A tyrosine sits along a strand of the target, flanked by glutamates and lying near a group of helices rich in phenylalanine. The target is a MaoC family dehydratase N-terminal domain-containing protein from Bdellovibrionota, possibly one domain of it, and its partner here is an 82-residue minibinder. All the structures and binding outcomes below come from computation, not experiment.

Target: MSPPMDGLKSQIGRLSSERKVTLSGTEMRDFATCVKATVGATSHSPISSVAIPTVFTIFRQGEFELMDALGIQLKQVLHAEQEYELKAPLSPSEEIRFVTRLASVVEKKSKTANMAFMAFETDFVRVADEVTVATARSTMVYRELLG

Starting binder: EDLDLPVDQEKTVTFGLDGAEIILEVRRDSENRVSIRLRVIDPGGGKEVYEMPITITSPDVRAIRILIAFVLFLIFFILRRR

A model of the two together, with the target as the first chain:
């Protein structure tokens, strides 16, 4: 495994390829069902394990593409923070395009590790009218252990 | 069944996934903002293994259910990568 921290800051601004996706009404209802099962639990009530649909990985493919391009496997990072801004509602059958950028890299050092805090920002744009319907910011931490 | 959470109120959702206890502390900060504290607890020792803040801003609060679906999705990837 190569040490990918070298040159990460030079990659700030790098873009993923553009992707387009359309969610069907069935896919949206499947997510609503999963959420309802989870929301029905309370802090003191046991719940069964929730099966999480993998179809929603589509929205993060730009982040995964960029990390692959940087030589970083998902197993090597910790998801430290997530932000979403929802600007307009999504409806079924609407085509959404999205592109992800490496927005920032902050390096931190400790006695036991070098760390890189990478922020990936994604804009989700409705194709029909070019309205930005949502944005996402994911903060991922890559650790390179010392010793 | 709907997550109808008044402003300045909290709701805690707890469930199990792959033997870990997952706790979402959901707080509606304003008409347009929800903050979630994701906590993962090791079932063997009751020790908190992981904590992540998640912030969601929306002009339409009816999208909160979909936001929780995104949070569940993040948890799946975090746990599967360990």
């Amino acid at each position: 495994m190569s040490p990918p921290m070298d040159g990460l800051k030079s990659q700030i601004g790098r873009l993923s390829s553009e992707r387009k996706v359309t969610l069907s009404g069935t896919e949206m209802r499947d997510f609503a069902t999963c959420v309802k099962a989870t929301v029905g639990a309370t802090s003191h009530s046991p719940i069964s394990s929730v099966a999480i649909p993998t179809v929603f990985t589509i929205f993060r493919q730009g982040e995964f593409e960029l990390m692959d391009a940087l030589g970083i496997q998902l197993k090597q990072v910790l998801h430290a923070e997530q932000e979403y801004e929802l600007k307009a509602p999504l409806s079924p059958s609407e085509e959404i395009r999205f592109v992800t950028r490496l927005a920032s890299v902050v390096e931190k050092k400790s006695k036991t590790a070098n760390m890189a805090f990478m922020a990936f920002e994604t804009d989700f744009v409705r194709v029909a009218d070019e309205v930005t319907v949502a944005t996402a910011r994911s903060t991922m931490v890559y650790r390179e252990l010392l010793g | 069944e709907d997550l109808d959470l008044p402003v300045d109120q909290e709701k805690t959702v707890t469930f199990g996934l792959d033997g870990a206890e997952i706790i979402l502390e959901v707080r509606r900060d304003s008409e347009n903002r929800v903050s979630i504290r994701l906590r993962v607890i090791d079932p063997g020792g009751g020790k908190e293994v992981y904590e992540m803040p998640i912030t969601i801003t929306s002009p339409d609060v009816r999208a909160i259910r979909i936001l929780i679906a995104f949070v569940l999705f993040l948890i799946f990837f975090i746990l599967r990568r360990r």

The binder's fourth strand pairs with the target strand around that tyrosine, Y84, while its helix faces target F31, V35, F56 and F64. Each step makes substitutions in the reference, the best design so far.

Problem: What do F15->A, T55->R and F73->Y do to the starting binder?

Solution: Predicted binding is about the same, so the reference stays. On the fourth strand, R55 keeps the backbone hydrogen bonds and adds salt bridges to target E81 and E83. On the first strand, A15 gives up most of the phenylalanine's packing against target T38 and I47, while helix residue Y73 trades target F56 for F31. Gains and losses may cancel.

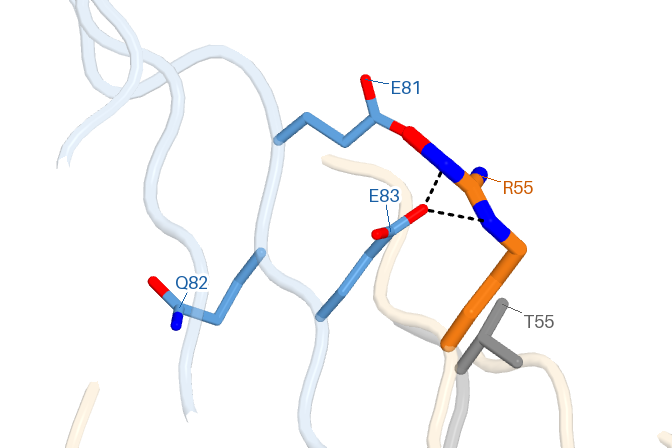
T55->R beside target E81, Q82 and E83, with the old side chain gray, the new one orange and target residues blue. In every panel, a dashed line is a polar contact in that particular model; the discussion ignores those that don't recur across predictions.

Problem: How does T55->R fare alongside T57->I, F70->A and F77->D?

Solution: This variant outperforms the reference in silico and replaces it. R55 again bridges target E81 and E83, and I57 adds packing against target E85. In the helix, D77 exchanges contact with target F64 for a salt bridge to R60, and A70 withdraws a bulky ring from target F56 and Y84. The binder shifts, plausibly helped by complementary charges, though no substitution can be credited alone.

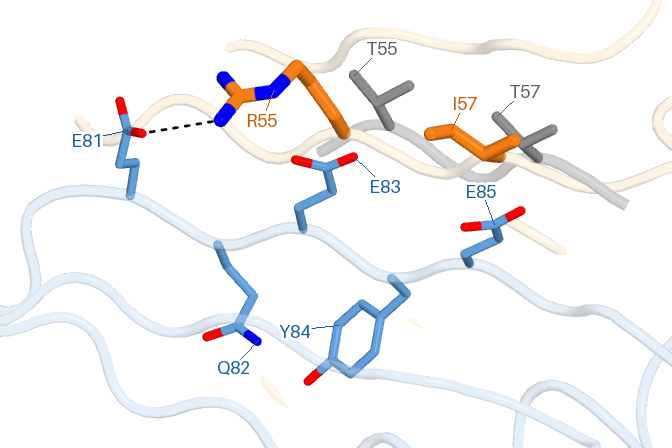
T55->R and T57->I along target E81 to E85.

Problem: What follows from P53->Y, I54->K and I56->V in the pairing strand?

Solution: The design is predicted to bind far worse, with no reliable placement on the target. In the reference, these positions lie against target E81, Q82, Y84 and L86. Changing three at once may disturb the strand or its packing within the binder.

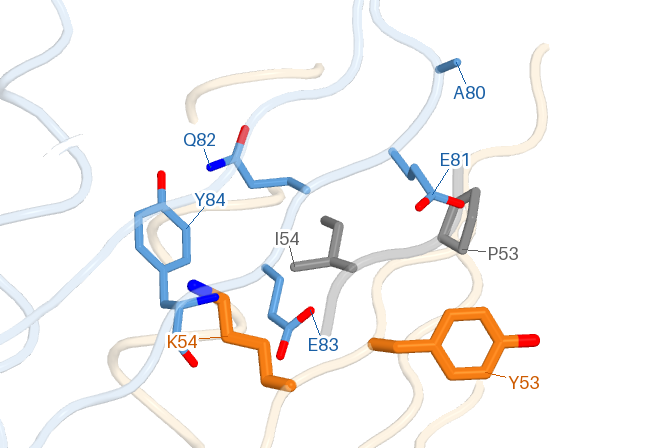
P53->Y and I54->K laid onto the earlier pose, near target A80 to Y84.

Problem: What about D60->Q in a loop, with A63->P, A69->L and L72->E in the helix?

Solution: The variant underperforms in silico. A69 rested against target V35, whereas L69 finds no stable partner, and E72 loses a faint contact with target V39. Positions 60 and 63 stay clear of the target, but proline lacks the backbone hydrogen-bond donor a helix normally uses and could distort it.

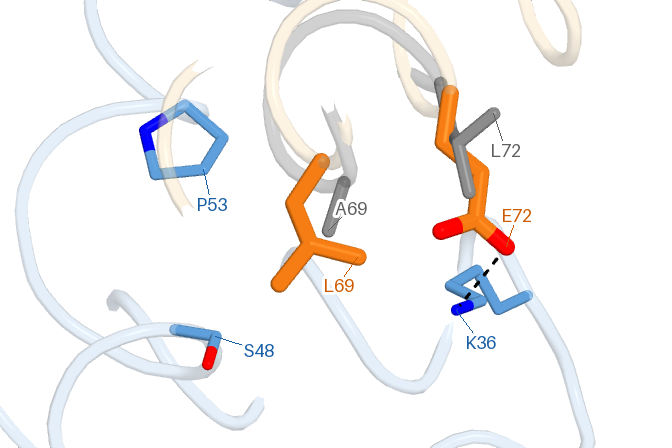
A69->L and L72->E near target K36, S48 and P53, with the old binder laid onto the new pose.

Problem: Where do I56->G, D60->A and F73->L lead?

Solution: Predicted binding is much worse, and no dependable complex emerges. F73 had covered target F31, V35 and I58, a broad surface for leucine to fill. I56 only grazed target Y84 and L86, but glycine is a poor strand former and may loosen the fold.

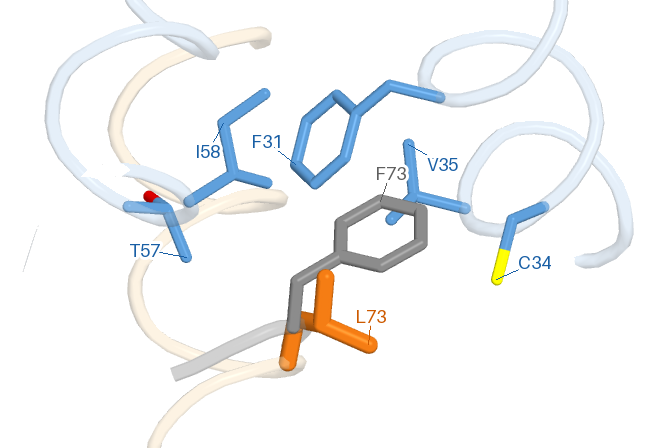
F73->L beside target F31, C34, V35, T57 and I58.

Problem: What happens with F73->Y and F76->R in the helix?

Solution: The pair is predicted to bind better and is carried forward. Y73 moves from target F31, V35 and I58 to target P53, and in the shifted pose binder I54 and I56 gain packing on target Y84, F56 and L86. Neither residue at 76 holds a target contact, so arginine may simply suit an exposed position. F73->Y also appeared in the neutral first step, so its own share is uncertain.

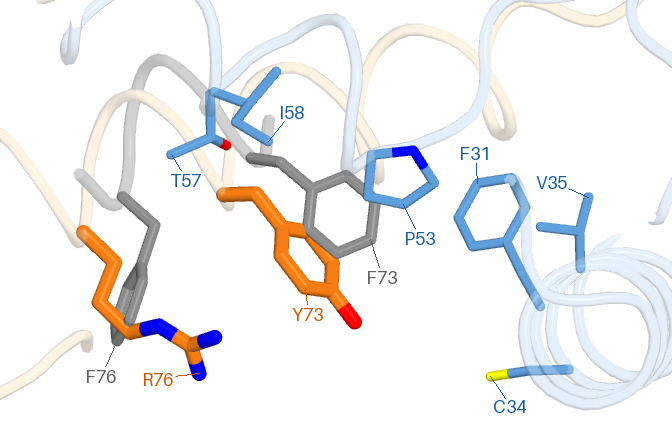
F73->Y and F76->R with target F31, V35, P53, T57 and I58.

Problem: How does the reference respond to P53->K and A69->L?

Solution: It is predicted to bind worse. Unlike proline, lysine can donate a backbone hydrogen bond, and K53 pairs with target A80 as well as Q82. However, L69 meets target V35 and A37 where alanine met F31, and binder I54 and I56 lose packing. The larger helix residue may push the binder out of position.

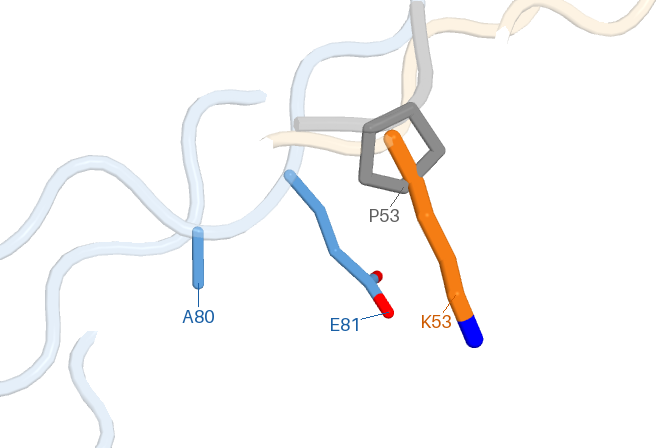
P53->K beside target A80 and E81.

Problem: And if P53->K comes with the loop substitutions E1->G and S58->A?

Solution: This combination outperforms the reference in silico and takes its place. K53 again pairs with target A80 and Q82. G1 is away from the interface and A58 only brushes target L86, but binder L67 now settles against target F56, Y84 and L86. The contrast with the previous step points to A69->L as the liability there, although the loop changes prevent a clean comparison.

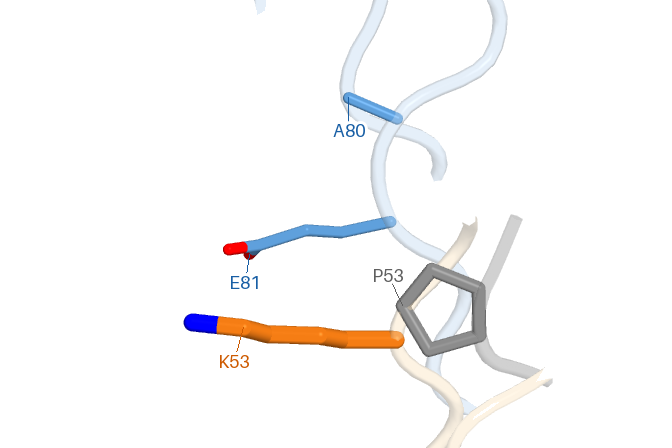
P53->K next to target A80 and E81.

Problem: What is the effect of K53->H, I56->Q, R62->L and R76->V?

Solution: The design underperforms badly in silico, with no trustworthy pose. K53 paired with the target strand, I56 lightly touched target Y84, and neither helix arginine had a lasting contact. Every variant replacing I56 has lost its pose, hinting at a structural role, but each carries other substitutions too.

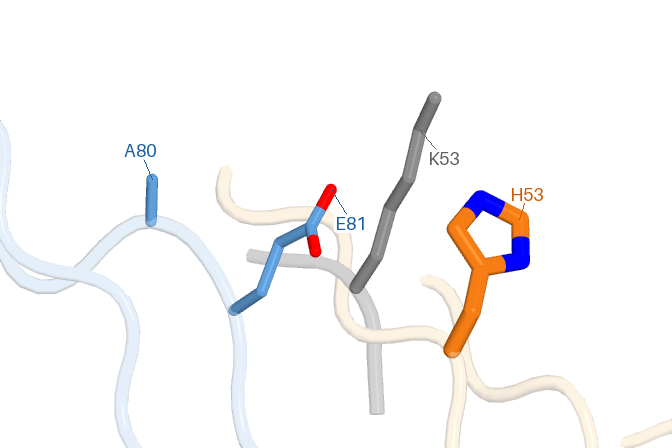
K53->H laid onto the earlier pose, beside target A80 and E81.

Problem: How do the helix substitutions L74->F and I78->L compare with the reference?

Solution: They are predicted to bind far worse. L74 nestles among target R60, H79, Q82 and Y84, and F74 keeps all of these except Y84. L78 still meets target H79, but the binder shifts and its A70 leaves target F56. A rigid ring may fit this recess poorly.

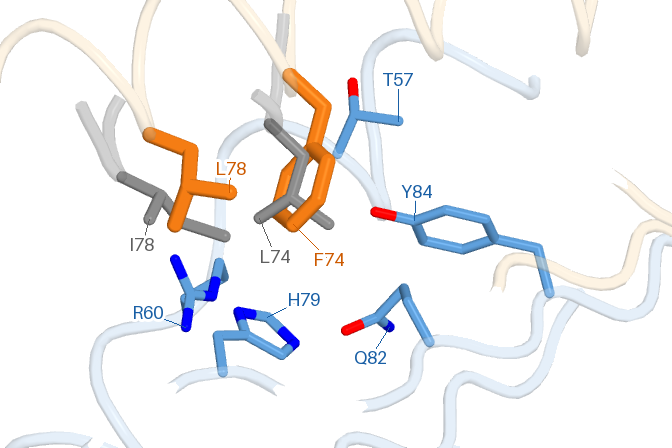
L74->F and I78->L among target T57, R60, H79, Q82 and Y84.

Problem: What comes of M52->L, I57->M, P59->L and A70->K?

Solution: Predicted binding falls sharply. L52 preserves the strand contacts, M57 loses target E85, and loop residue L59 reaches target K87. In the helix, A70 sat against target F56 and Y84, whereas K70 lies by F31 and T54. Binder L67 and V71 also leave target Y84, suggesting that a long, charged side chain disrupts this close approach.

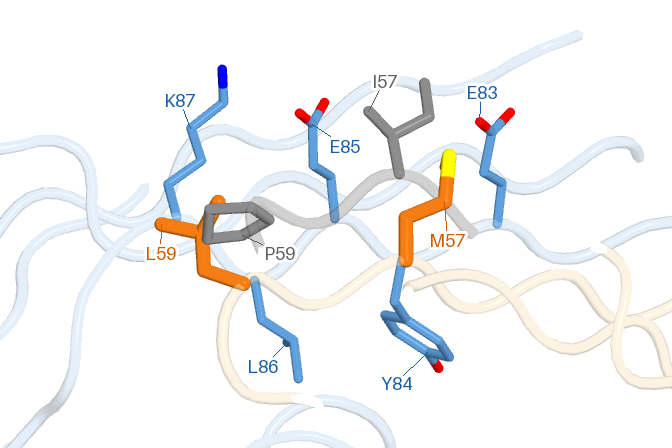
I57->M and P59->L along target E83 to K87.

Problem: What do R55->V and L72->T change?

Solution: The result underperforms in silico. V55 retains the backbone pairing but cannot form salt bridges with target E81 and E83. T72 packs more closely on target T38, while binder L67 and A70 lose contacts. The lost charge pairing is a plausible cause, though it is not isolated.

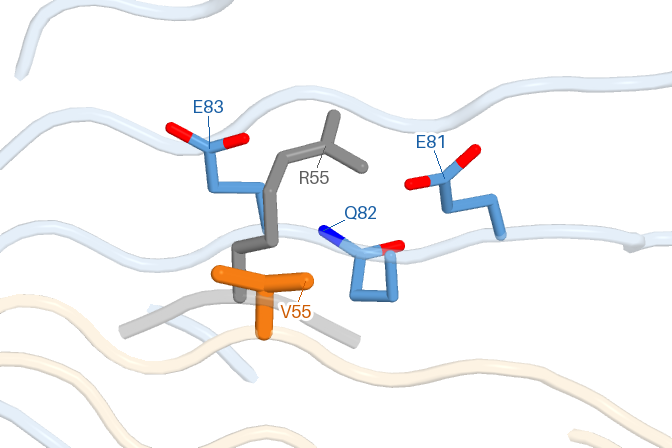
R55->V facing target E81, Q82 and E83.

Problem: How does the helix take R62->D, A63->D, I78->L and R81->N?

Solution: This variant is predicted to bind worse. N81 removes a positive charge near target R60, which might seem helpful, but also gives up packing on target F64. L78 loosens against target H79, and the aspartates merely skim target S45. Lost packing may outweigh any relief of repulsion.

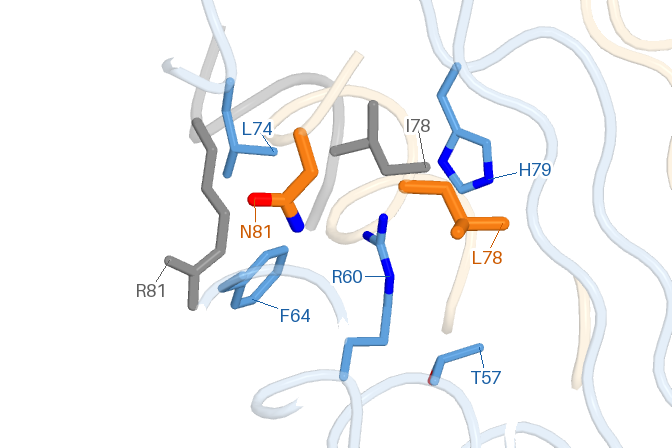
R81->N and I78->L near target R60, F64, L74 and H79, with the old binder laid onto the new pose.

Problem: What happens when the helix carries I66->F and L72->R?

Solution: The design underperforms the reference in silico. I66 packed on target I52 and P53, whereas F66 lies against K36 and V50. R72, like the leucine, hardly reaches target T38. Binder A70 and Y73 lose contacts, so the larger ring may be reseating the helix.

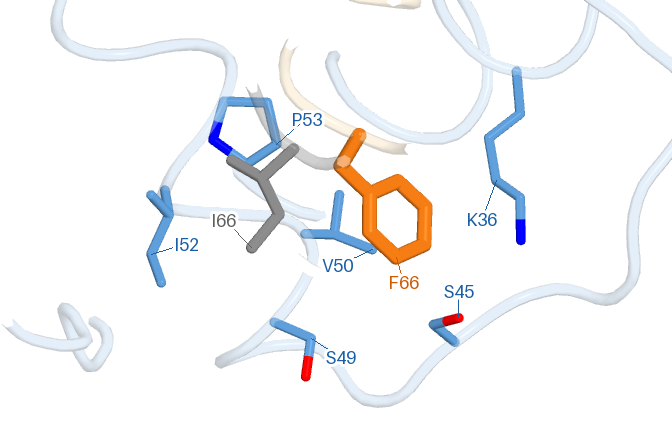
I66->F near target K36, V50, I52 and P53.

Problem: What about V26->L in the second strand and I68->V in the helix?

Solution: Predicted binding is far worse. Neither position holds a target contact before or after, yet binder L67, Y73 and L74 lose their respective contacts with target Y84, T57 and H79. The contacts do not explain why, though altered packing inside the binder is one possibility.

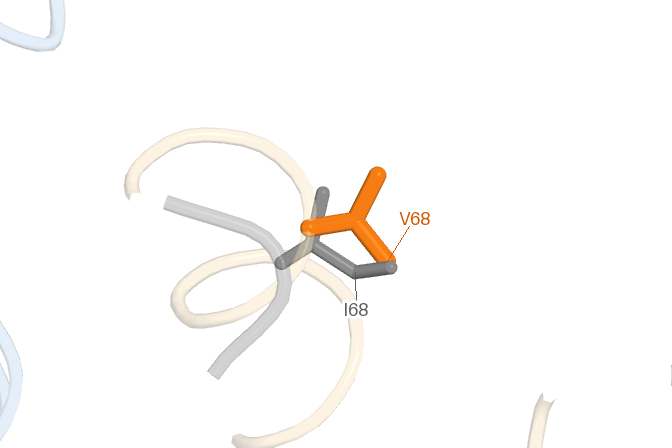
I68->V, with no target residue close enough to draw.

Problem: How does L74->F do when paired with I66->A?

Solution: The pair is predicted to bind worse. A66 leaves target I52 and P53 and makes only glancing contacts. F74 abandons the recess around target H79 and Y84 for I58. Both a smaller and a larger residue at 66 have now accompanied a decline, consistent with a preference for intermediate size.

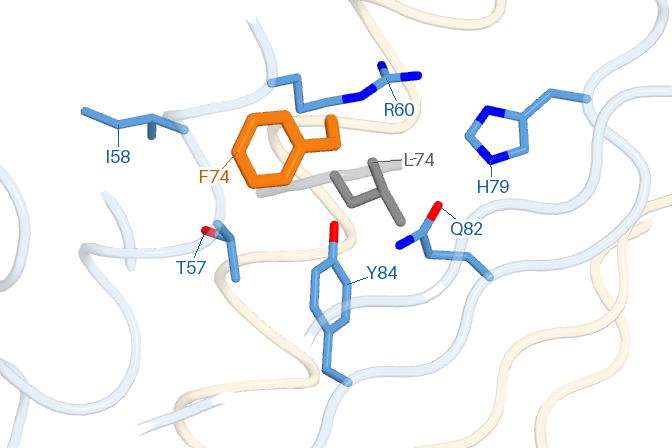
L74->F with target T57, I58, R60, H79, Q82 and Y84.

Problem: What if A69->L joins L74->F and I78->L?

Solution: The variant underperforms by a wide margin in silico. L69 and L78 keep their partners, target V35 and H79, but F74 again misses target Y84. Binder L67 loses target Y84 and L86, and the salt bridge from binder D77 to target R60 disappears. Extra bulk on this helix face may prevent a close fit.

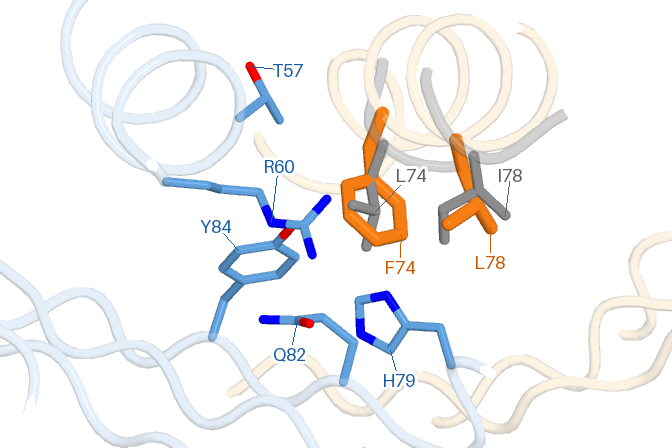
L74->F and I78->L beside target R60, H79, Q82 and Y84.

Problem: Where do M52->A, R62->D and R81->F leave the design?

Solution: It is predicted to bind much worse. M52 stretched across target H79, A80 and E81, while alanine reaches only A80. F81 exchanges target F64 for target L74, and position 62 stays out of contact. Reduced coverage of the target strand may contribute.

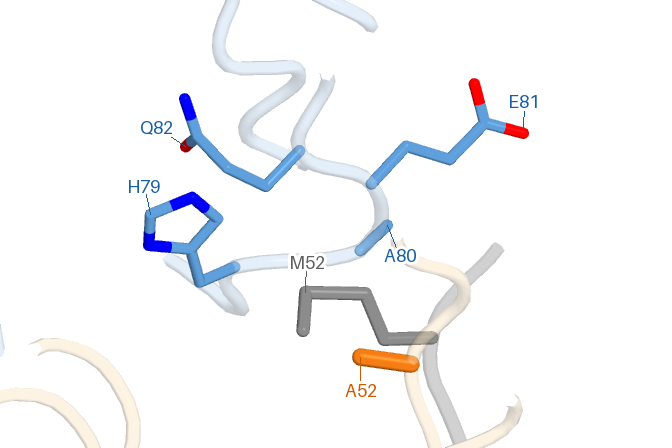
M52->A beside target H79 to Q82.

Problem: What do L67->D, Y73->W and R76->W do in the helix?

Solution: Together they heavily underperform in silico. L67 packed against target F56, Y84, E85 and L86, whereas D67 only skims S45, S49 and V50. W73 keeps target F31 and T57 and adds I58, and W76 finds no partner. The cost of burying a carboxylate in a largely hydrophobic patch probably helps displace the helix.

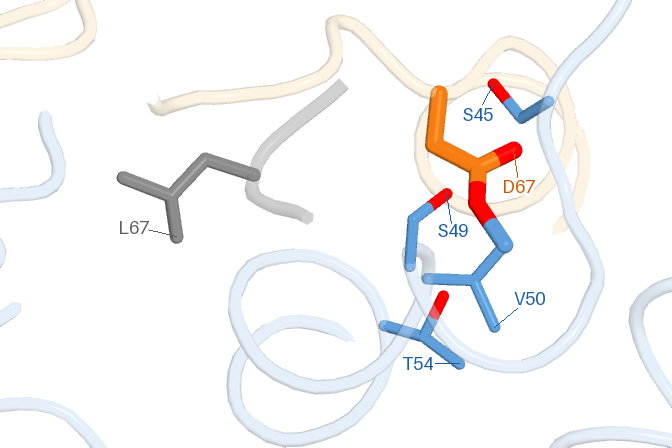
L67->D near target S45, S49, V50 and T54, with the old binder laid onto the new pose.

The best design is the reference from step 8, which is predicted to bind far better than the start, with a confidently modelled interface. It carries E1->G, P53->K, T55->R, T57->I, S58->A, F70->A, F73->Y, F76->R and F77->D.

Final binder: GDLDLPVDQEKTVTFGLDGAEIILEVRRDSENRVSIRLRVIDPGGGKEVYEMKIRIIAPDVRAIRILIAAVLYLIRDILRRR

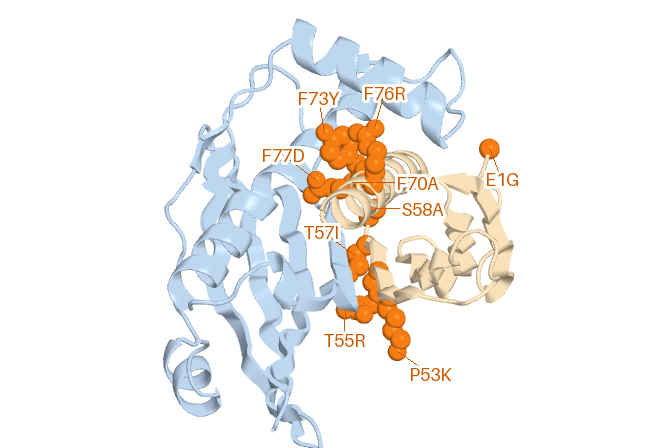
The final complex, with the target pale blue, the binder pale orange and side chains that differ from the start as orange spheres.

The predictions favor a binder strand that pairs with the target backbone from A80 to L86. It has Y50 and a long side chain at 52 covering target L78 to E81, a backbone donor at 53, arginine at 55 facing target E81 and E83, and isoleucine at 57 against target E83 and E85.

On the helix, they favor medium-sized aliphatic residues at 66, 67, 74 and 78, with L67 and L74 both meeting target Y84. Alanine suits 69 and 70, and tyrosine at 73 lies against target F31 and T57. Aspartate at 77 pairs with target R60, while R81 packs on target F64.

Since the substitutions always come in groups, the cautions remain inferences. The predictions disfavor extra bulk at 69 or 74, charge at 67 or 70, proline in the helix, and changes to I56, V26 or I68, which may support the fold while touching the target little or not at all.